# Shaping a minibinder for methylmalonyl-CoA epimerase

The target is a bacterial methylmalonyl-CoA epimerase, an enzyme that interconverts the two epimers of methylmalonyl-CoA. The site spans several strands, together with neighbouring helices and loops. Every structure and binding effect described here comes from computational prediction, and none from measurement.

Target sequence: MVKKVDHIAIAVKDIEQATTFYKQLGLDVSAVEEVPDQKVRVAFIPIGETHIELVEPMSKDSPISAFLEKRGEGLHHICLETDQIDHTVEHLQEQGVRMIDKSPRTGSRQTRIAFVHPKANAGVLTELVEHPDDKQSH

Starting binder, 70 residues long: GRYISRSDFVRLQRYLSDLFRERKKKKGKDDDDDDDDLFILLSIFFVYFRSIPPDGDIDMDDFLDIIDNI

Backbone model:
Amino acid sequence: MVKKVDHIAIAVKDIEQATTFYKQLGLDVSAVEEVPDQKVRVAFIPIGETHIELVEPMSKDSPISAFLEKRGEGLHHICLETDQIDHTVEHLQEQGVRMIDKSPRTGSRQTRIAFVHPKANAGVLTELVEHPDDKQSH
Amino acid sequence: GRYISRSDFVRLQRYLSDLFRERKKKKGKDDDDDDDDLFILLSIFFVYFRSIPPDGDIDMDDFLDIIDNI
């Protein structure tokens, strides 16, 4: 079932300003990376087995600009890791949870993912992820 | 199966962003459900697009399933 928080994404207006808080906490912040296709700048903050991702729009065309206009700065989505994504998705549907994905789909790096509708989780877009089992031995 | 190129998907995202902004400028209607669906779609497509390998195309069935289930 769900094992951990894989990551938390936060939409921000100014990524350099937003990283200040995390540096003051003593955390490592990655270099800022550009994602031109999505018109965003991102920074990663590893914390234990999870990470925080800060996302800043580069232009009004970015989907993150739409988020900022609707919600302001704040939580964009969370991603939860499960070791049994088929069972997790099936169970949520049996419980009447509103799902965007009724079965998992393939993500990058051979992951499998599924989206939970934001209305099922207090307006928060929730992603489920299963990482490939490359530790089968031992 | 049918595929959407990454560049076509980015153009679609731009179109949807412009549509969202146009609807935000148009007041006079209390019609939050329409704005919520477009907002949710933009959010999901952002996450979905970043999950696809850089050299991969977008599966049309994935795209349509997301739209149908919003």

The binder meets the site with three helices. Helix 1 runs past the target's Asp37, Asp61 and Lys70, helix 2 lies across strand residues such as His76 and Phe115, and helix 3 sits by Ile100 and Arg105. Each variant is built on, and compared with, the best design so far, called the reference. Mutations carry forward only when their variant becomes the reference.

1. Changing aspartate 65 to asparagine in helix 3 is predicted to strengthen binding. The aspartate only grazes the target's Arg105, whereas the asparagine hydrogen bonds to Asp101 and the backbone of Ile100. An amide can donate hydrogen bonds where a carboxylate cannot, which probably suits this acidic loop. Binder Ile66 also settles against target Ile100, and the variant becomes the reference.

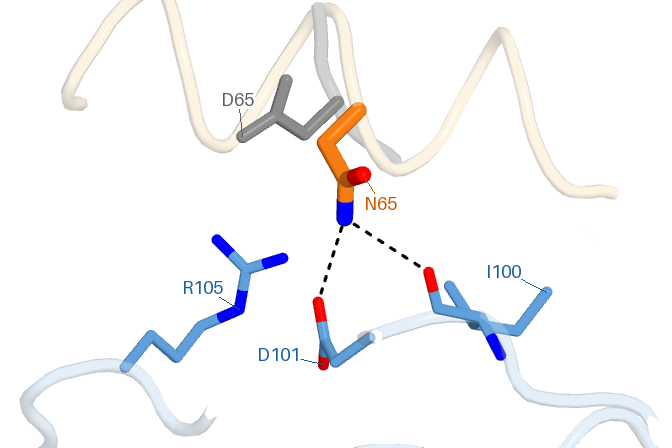
Aspartate 65 (gray) to asparagine (orange), with target Ile100, Asp101 and Arg105 in blue. These views use one predicted model apiece and draw its polar contacts as dashes; the text counts only contacts that most of the models share.

2. With aspartate 36 to glutamate and phenylalanine 46 to methionine, both in helix 2, the design comes out behind in the prediction. The glutamate adds a salt bridge to target Arg71. The phenylalanine, however, fills a pocket formed by target Gln38, Val40, Val55, Pro63, Ile64 and His76, of which methionine reaches only Pro63 and Ile64. The lost packing probably outweighs the added charge pair.

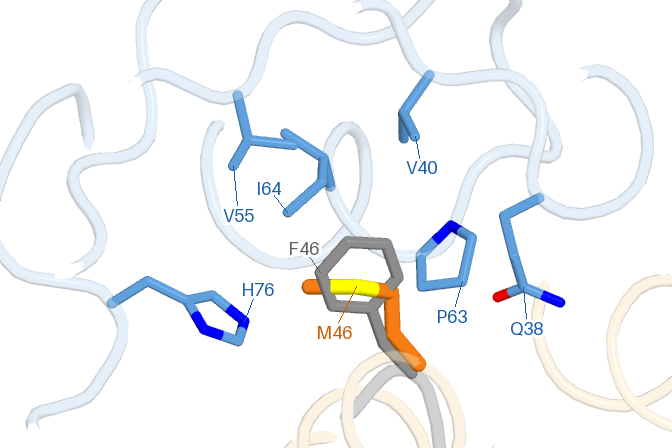
Phenylalanine 46 to methionine, among target Gln38, Val40, Pro63 and Ile64.

3. Lysine 24 to methionine in helix 1, paired with isoleucine 70 to valine at the binder's tail, comes out ahead in the prediction. Methionine gives up a hydrogen bond to the target's Glu69 backbone but lies along both Glu69 and Lys70. The valine trades contact with target Ile100 for a backbone hydrogen bond to His117. Either could be responsible, and both enter the reference.

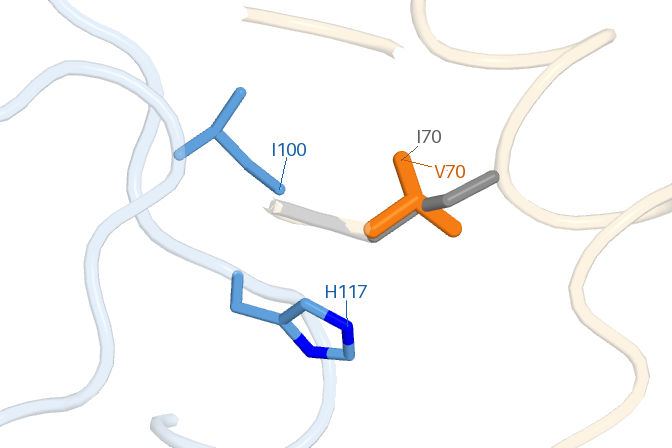
Isoleucine 70 to valine, near target Ile100 and His117.

4. Combining lysine 29 to asparagine, in a loop, with phenylalanine 46 to leucine is predicted to weaken binding. Position 29 has little contact to lose. Leucine keeps the target's Gln38, Pro63 and Ile64 but misses Val40, Val55 and His76, suggesting that hydrophobicity cannot make up for the ring's reach.

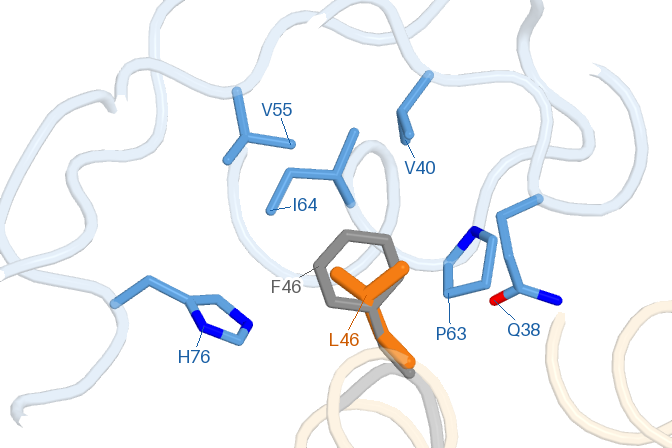
Phenylalanine 46 to leucine, with target Gln38, Val40, Val55 and Pro63.

5. Aspartate 35 to glutamate and phenylalanine 39 to leucine, in helix 2, leave predicted binding about the same. The longer acid forms a salt bridge with target Lys70, while leucine preserves the ring's contacts with Phe67, Lys70 and Arg71 and adds Ala66. Position 39 apparently need not be aromatic. The reference stays as it is.

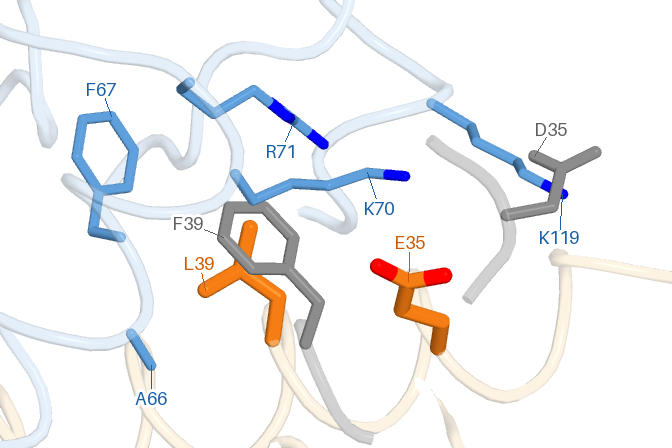
Phenylalanine 39 to leucine and aspartate 35 to glutamate, by target Phe67, Lys70 and Arg71.

6. The variant with valine 10 to alanine and phenylalanine 46 to serine falls far behind in the prediction. In helix 1, alanine scarcely reaches target Asp37, where valine rested. Serine retains only Pro63 of the target's pocket. Both mutations remove nonpolar surface, and the largely vacated pocket is a likely cost.

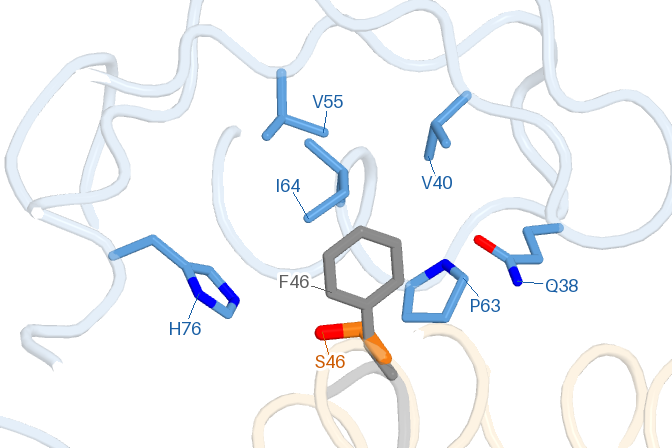
Phenylalanine 46 to serine, with target Val40, Pro63, Ile64 and His76.

7. Together, methionine 24 to glutamine and arginine 50 to tyrosine are predicted to weaken binding greatly. From helix 2, the arginine forms a salt bridge with the target's strand residue Glu53. Tyrosine leans on target Val35 instead, perhaps leaving that acid without a partner. Glutamine also loses the methionine's close fit against target Glu69 and Lys70, so the blame may be shared.

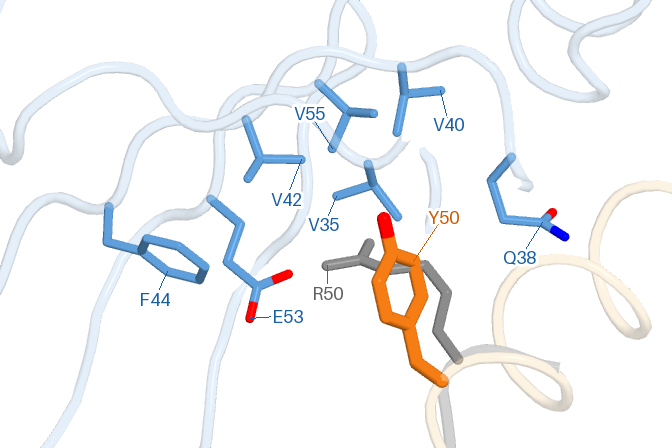
Arginine 50 to tyrosine, near target Val35, Phe44 and Glu53.

8. Mutating lysine 29 to methionine and aspartate 62 to serine puts the design behind in the prediction. Position 29 remains peripheral. In helix 3, serine offers target Arg105 hydrogen bonds in place of the aspartate's salt bridge and packing, plausibly a poor exchange beside a positive charge. Binder Asn65 also loses its bond to the target's Ile100 backbone.

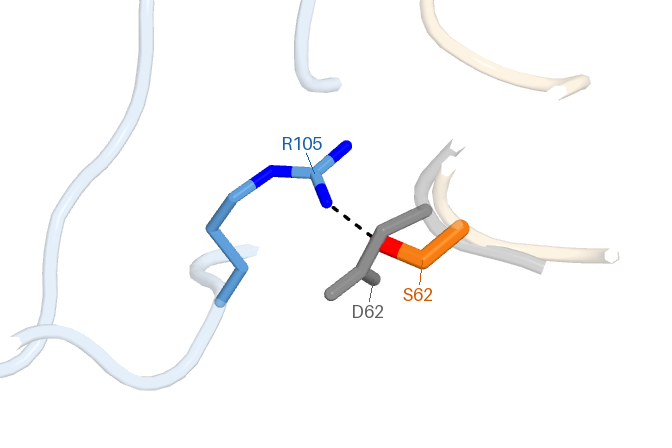
Aspartate 62 to serine, beside target Arg105.

9. Glutamine 13 to lysine, with asparagine 65 to phenylalanine, comes out far behind in the prediction. The original amides hydrogen bond to the target, the first to Gln38 and the second to Ile100 and Asp101. Phenylalanine's side chain cannot replace such bonds, but the binder's placement is too uncertain to say what either new residue does.

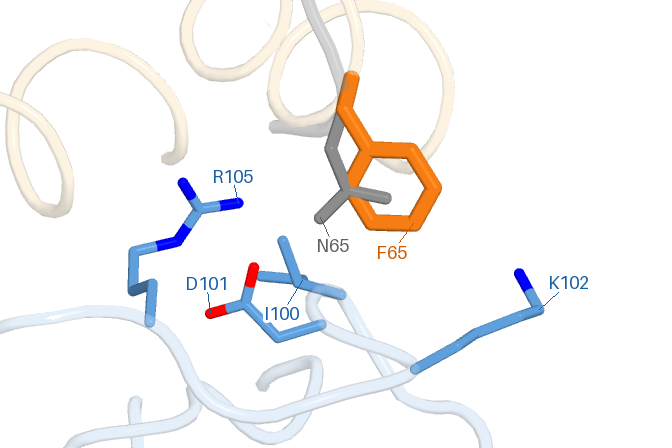
Asparagine 65 to phenylalanine, with target Ile100, Asp101, Lys102 and Arg105.

10. On its own, isoleucine 66 to valine in helix 3 is predicted to weaken binding. Isoleucine spans the target's Ile100 and Arg105, while valine, a carbon shorter, touches only Ile100. A hydrogen bond from binder Ser51 to target Ser108 also disappears. The extra carbon seems to help seat this side of the binder.

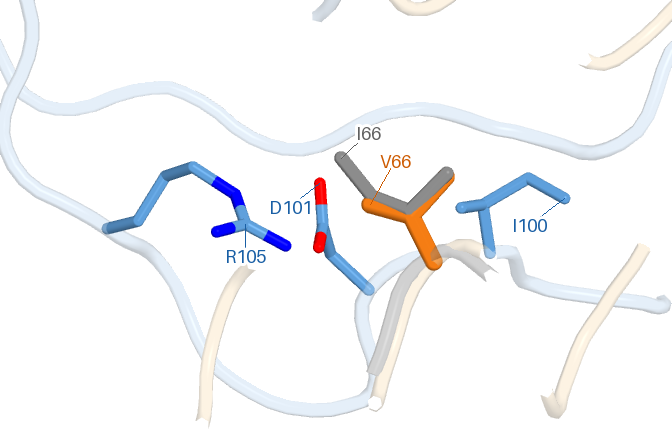
Isoleucine 66 to valine, near target Ile100, Asp101 and Arg105.

11. Arginine 14 to lysine plus phenylalanine 39 to methionine is predicted to strengthen binding. In helix 1, lysine keeps the salt bridge to target Asp61 without the arginine's close approach to target Lys39, which may ease repulsion. Methionine touches the same target residues as the ring, Phe67, Lys70 and Arg71, so the contacts reveal no gain there. Both mutations join the reference.

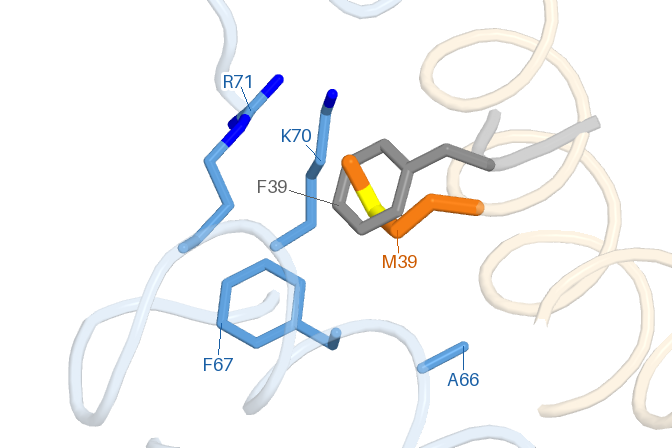
Phenylalanine 39 to methionine, with target Ala66, Phe67, Lys70 and Arg71.

12. With aspartate 34 to isoleucine and aspartate 35 to alanine in helix 2, the design lands far behind in the prediction. Local contacts do not explain this, since position 34 has no lasting partner either way and alanine rests on target Lys70. Farther off, binder Gln13 and Ser17 lose their hydrogen bonds to the target, so the effect may be indirect.

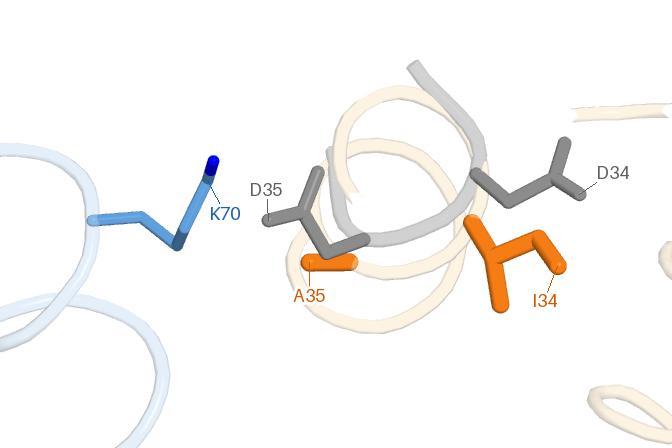
Aspartate 35 to alanine and aspartate 34 to isoleucine, with target Lys70.

13. Phenylalanine 46 to histidine and valine 47 to arginine are together predicted to weaken binding. The new contacts look attractive: histidine hydrogen bonds to target Gln38, and arginine forms a salt bridge with Glu127. Yet position 46 loses target Val55, and binder Tyr48 leaves target Phe115. Stripping water from these polar groups may cost more than their bonds return.

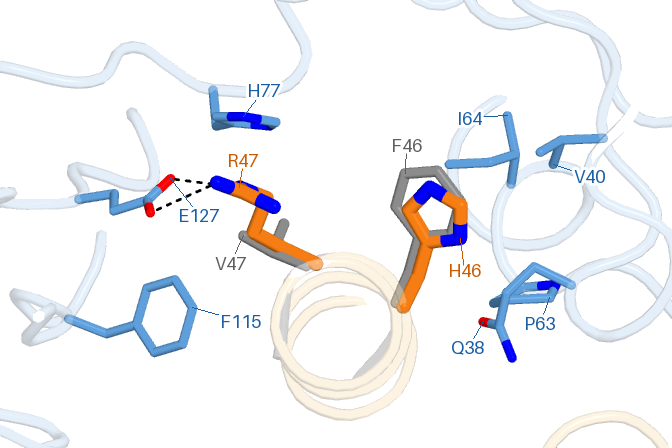
Phenylalanine 46 to histidine and valine 47 to arginine, with target Gln38, His77, Phe115 and Glu127.

14. The pairing of aspartate 36 to glutamate with phenylalanine 49 to methionine comes out ahead in the prediction. Glutamate moves the salt bridge from target Lys70 to Arg71. Methionine, farther along helix 2, keeps target Gln38 but releases Asp37, which binder Val10 now contacts. The glutamate also appears in variant 2 with a different companion, so its own contribution remains unclear. This becomes the reference.

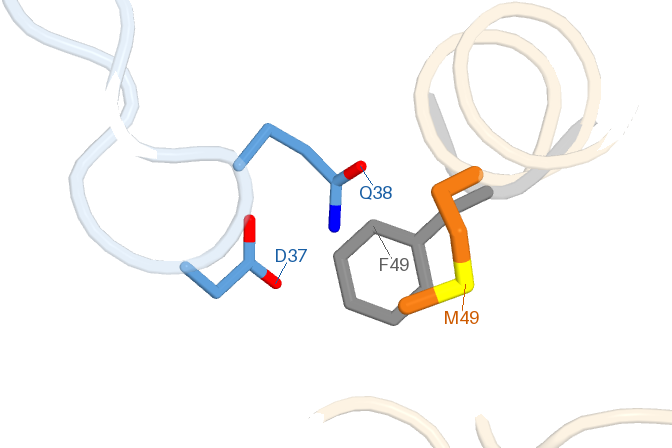
Phenylalanine 49 to methionine, beside target Asp37 and Gln38.

15. Changing arginine 6 to asparagine and methionine 39 to valine is predicted to weaken binding sharply. Helix 1 loses its salt bridge to target Asp37. Valine, short and less suited to helices, picks up target Ala66 but loses Arg71, and binder Glu36 parts from that arginine too. The broken charge pairs could account for much of the drop.

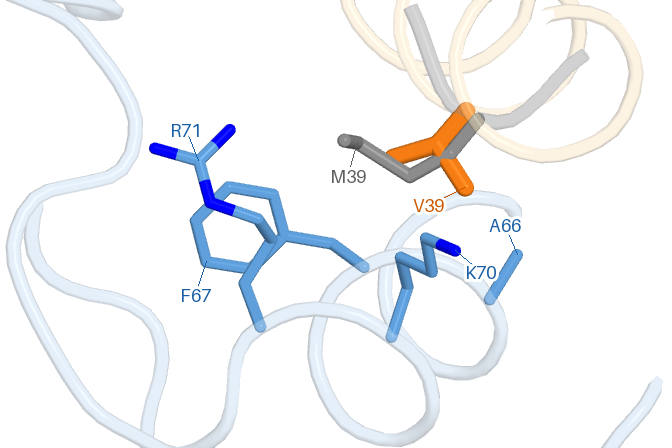
Methionine 39 to valine, with target Ala66, Phe67, Lys70 and Arg71.

16. Isoleucine 44 to leucine with phenylalanine 46 to tyrosine comes out about level in the prediction. Leucine covers the same hydrophobic target patch of Ile100, Phe115 and Leu125. Tyrosine preserves the pocket contacts and adds target His76, consistent with a preference for a large, six-membered ring. Neither mutation is kept.

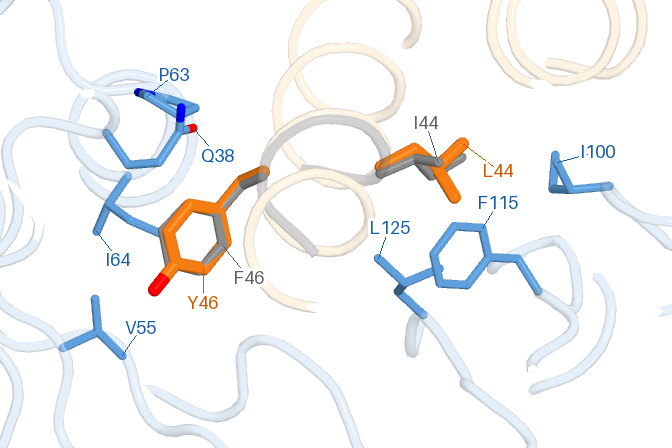
Phenylalanine 46 to tyrosine and isoleucine 44 to leucine, with target Gln38, Pro63, Ile100 and Phe115.

17. After serine 43 to glutamine and valine 70 to glutamine, predicted binding is essentially unchanged. In helix 2, serine hydrogen bonds to target His76, while glutamine bonds to that residue's backbone and nestles against Phe67 and Leu125. The tail, meanwhile, loses its backbone hydrogen bonds to target Arg98 and His117. Gain and loss may cancel, and the reference stands.

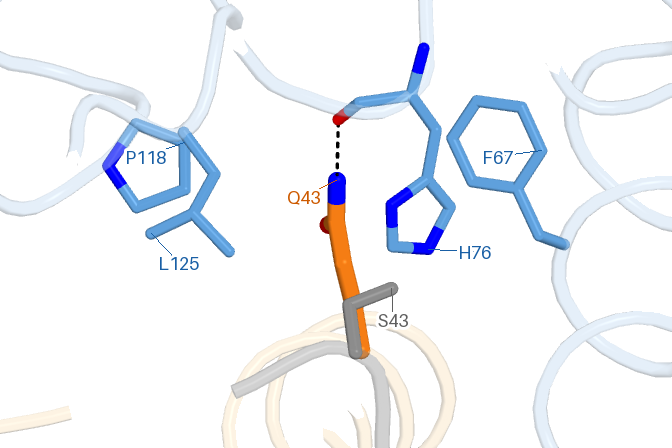
Serine 43 to glutamine, among target Phe67, His76, Pro118 and Leu125.

18. Serine 17 to lysine alone leaves the design far behind in the prediction. The serine sits against target Asp61 and hydrogen bonds to the Lys60 backbone. Lysine finds no stable partner despite the nearby acid, and binder Gln13 and Lys14 lose their holds on target Gln38 and Asp61. A long side chain probably cannot fit where helix 1 passes so close.

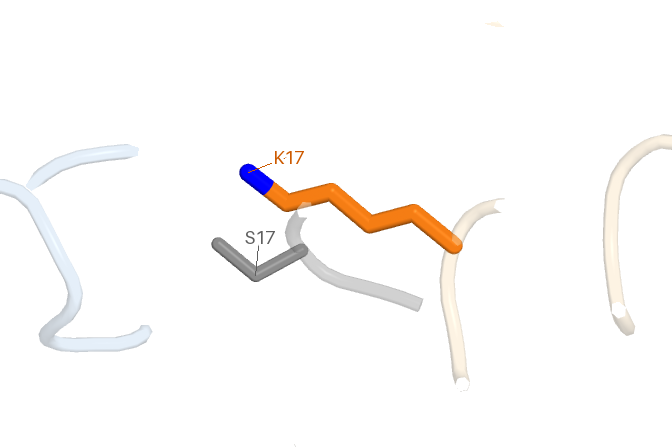
Serine 17 to lysine, with the old binder overlaid on the new pose.

19. Arginine 6 to leucine combined with tyrosine 48 to glutamate is predicted to weaken binding greatly. Leucine forfeits the salt bridge to target Asp37. In helix 2, glutamate gains one with target Arg105 but abandons the tyrosine's contact with Phe115. Other helix 1 contacts loosen as well, and the new charge pair apparently cannot compensate.

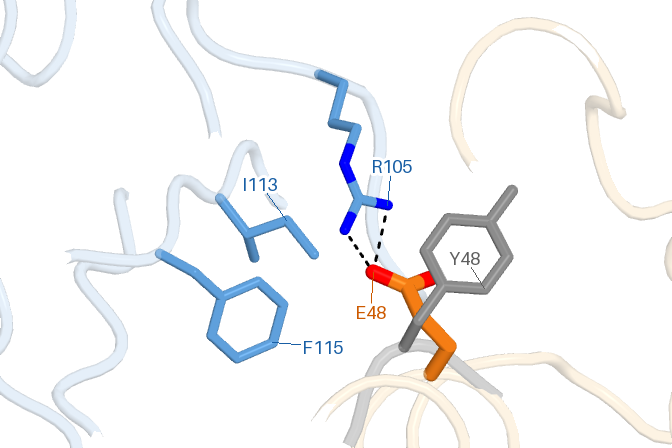
Tyrosine 48 to glutamate, near target Arg105, Ile113 and Phe115.

The best design overall is variant 14, which comes out far ahead of the start in the prediction and has a confidently modelled interface. Its new residues are Lys14, Met24, Glu36, Met39, Met49, Asn65 and Val70.

Final binder: GRYISRSDFVRLQKYLSDLFRERMKKKGKDDDDDDEDLMILLSIFFVYMRSIPPDGDIDMDDFLNIIDNV

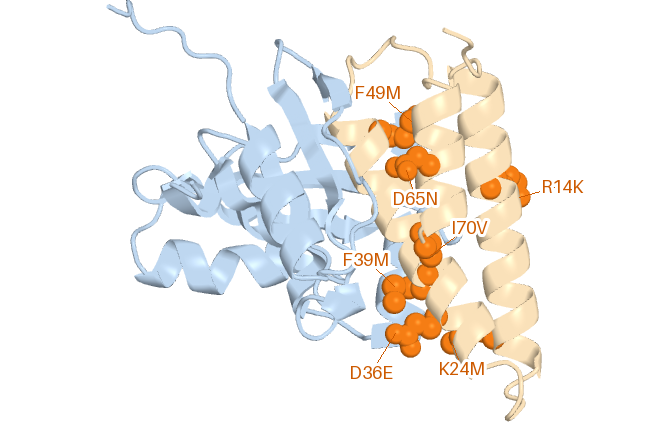
The final complex, with the target in pale blue, the binder in pale orange and the changed side chains as orange spheres.

Against this target, the predictions favor a hydrophobic face on helix 2. That means phenylalanine or tyrosine at binder position 46, isoleucine or leucine at 44, and Val47 and Tyr48 against target Phe115. Position 39 accommodates methionine, phenylalanine or leucine. In helix 3, single mutations give the clearest evidence, favoring asparagine over aspartate at 65 and isoleucine over valine at 66.

Around that core, the favored design matches charges: binder Arg6, Lys14 and Arg50 meet target Asp37, Asp61 and Glu53, while binder Asp35, Glu36 and Asp62 face target Lys70, Arg71 and Arg105. A small hydrogen-bonding serine suits position 17, where lysine should be avoided. The predictions also discourage smaller side chains at 46, a charge at 47 or 48, and removing the arginines at 6 and 50 or the acids at 34, 35 and 62, although those cautions all rest on paired mutations.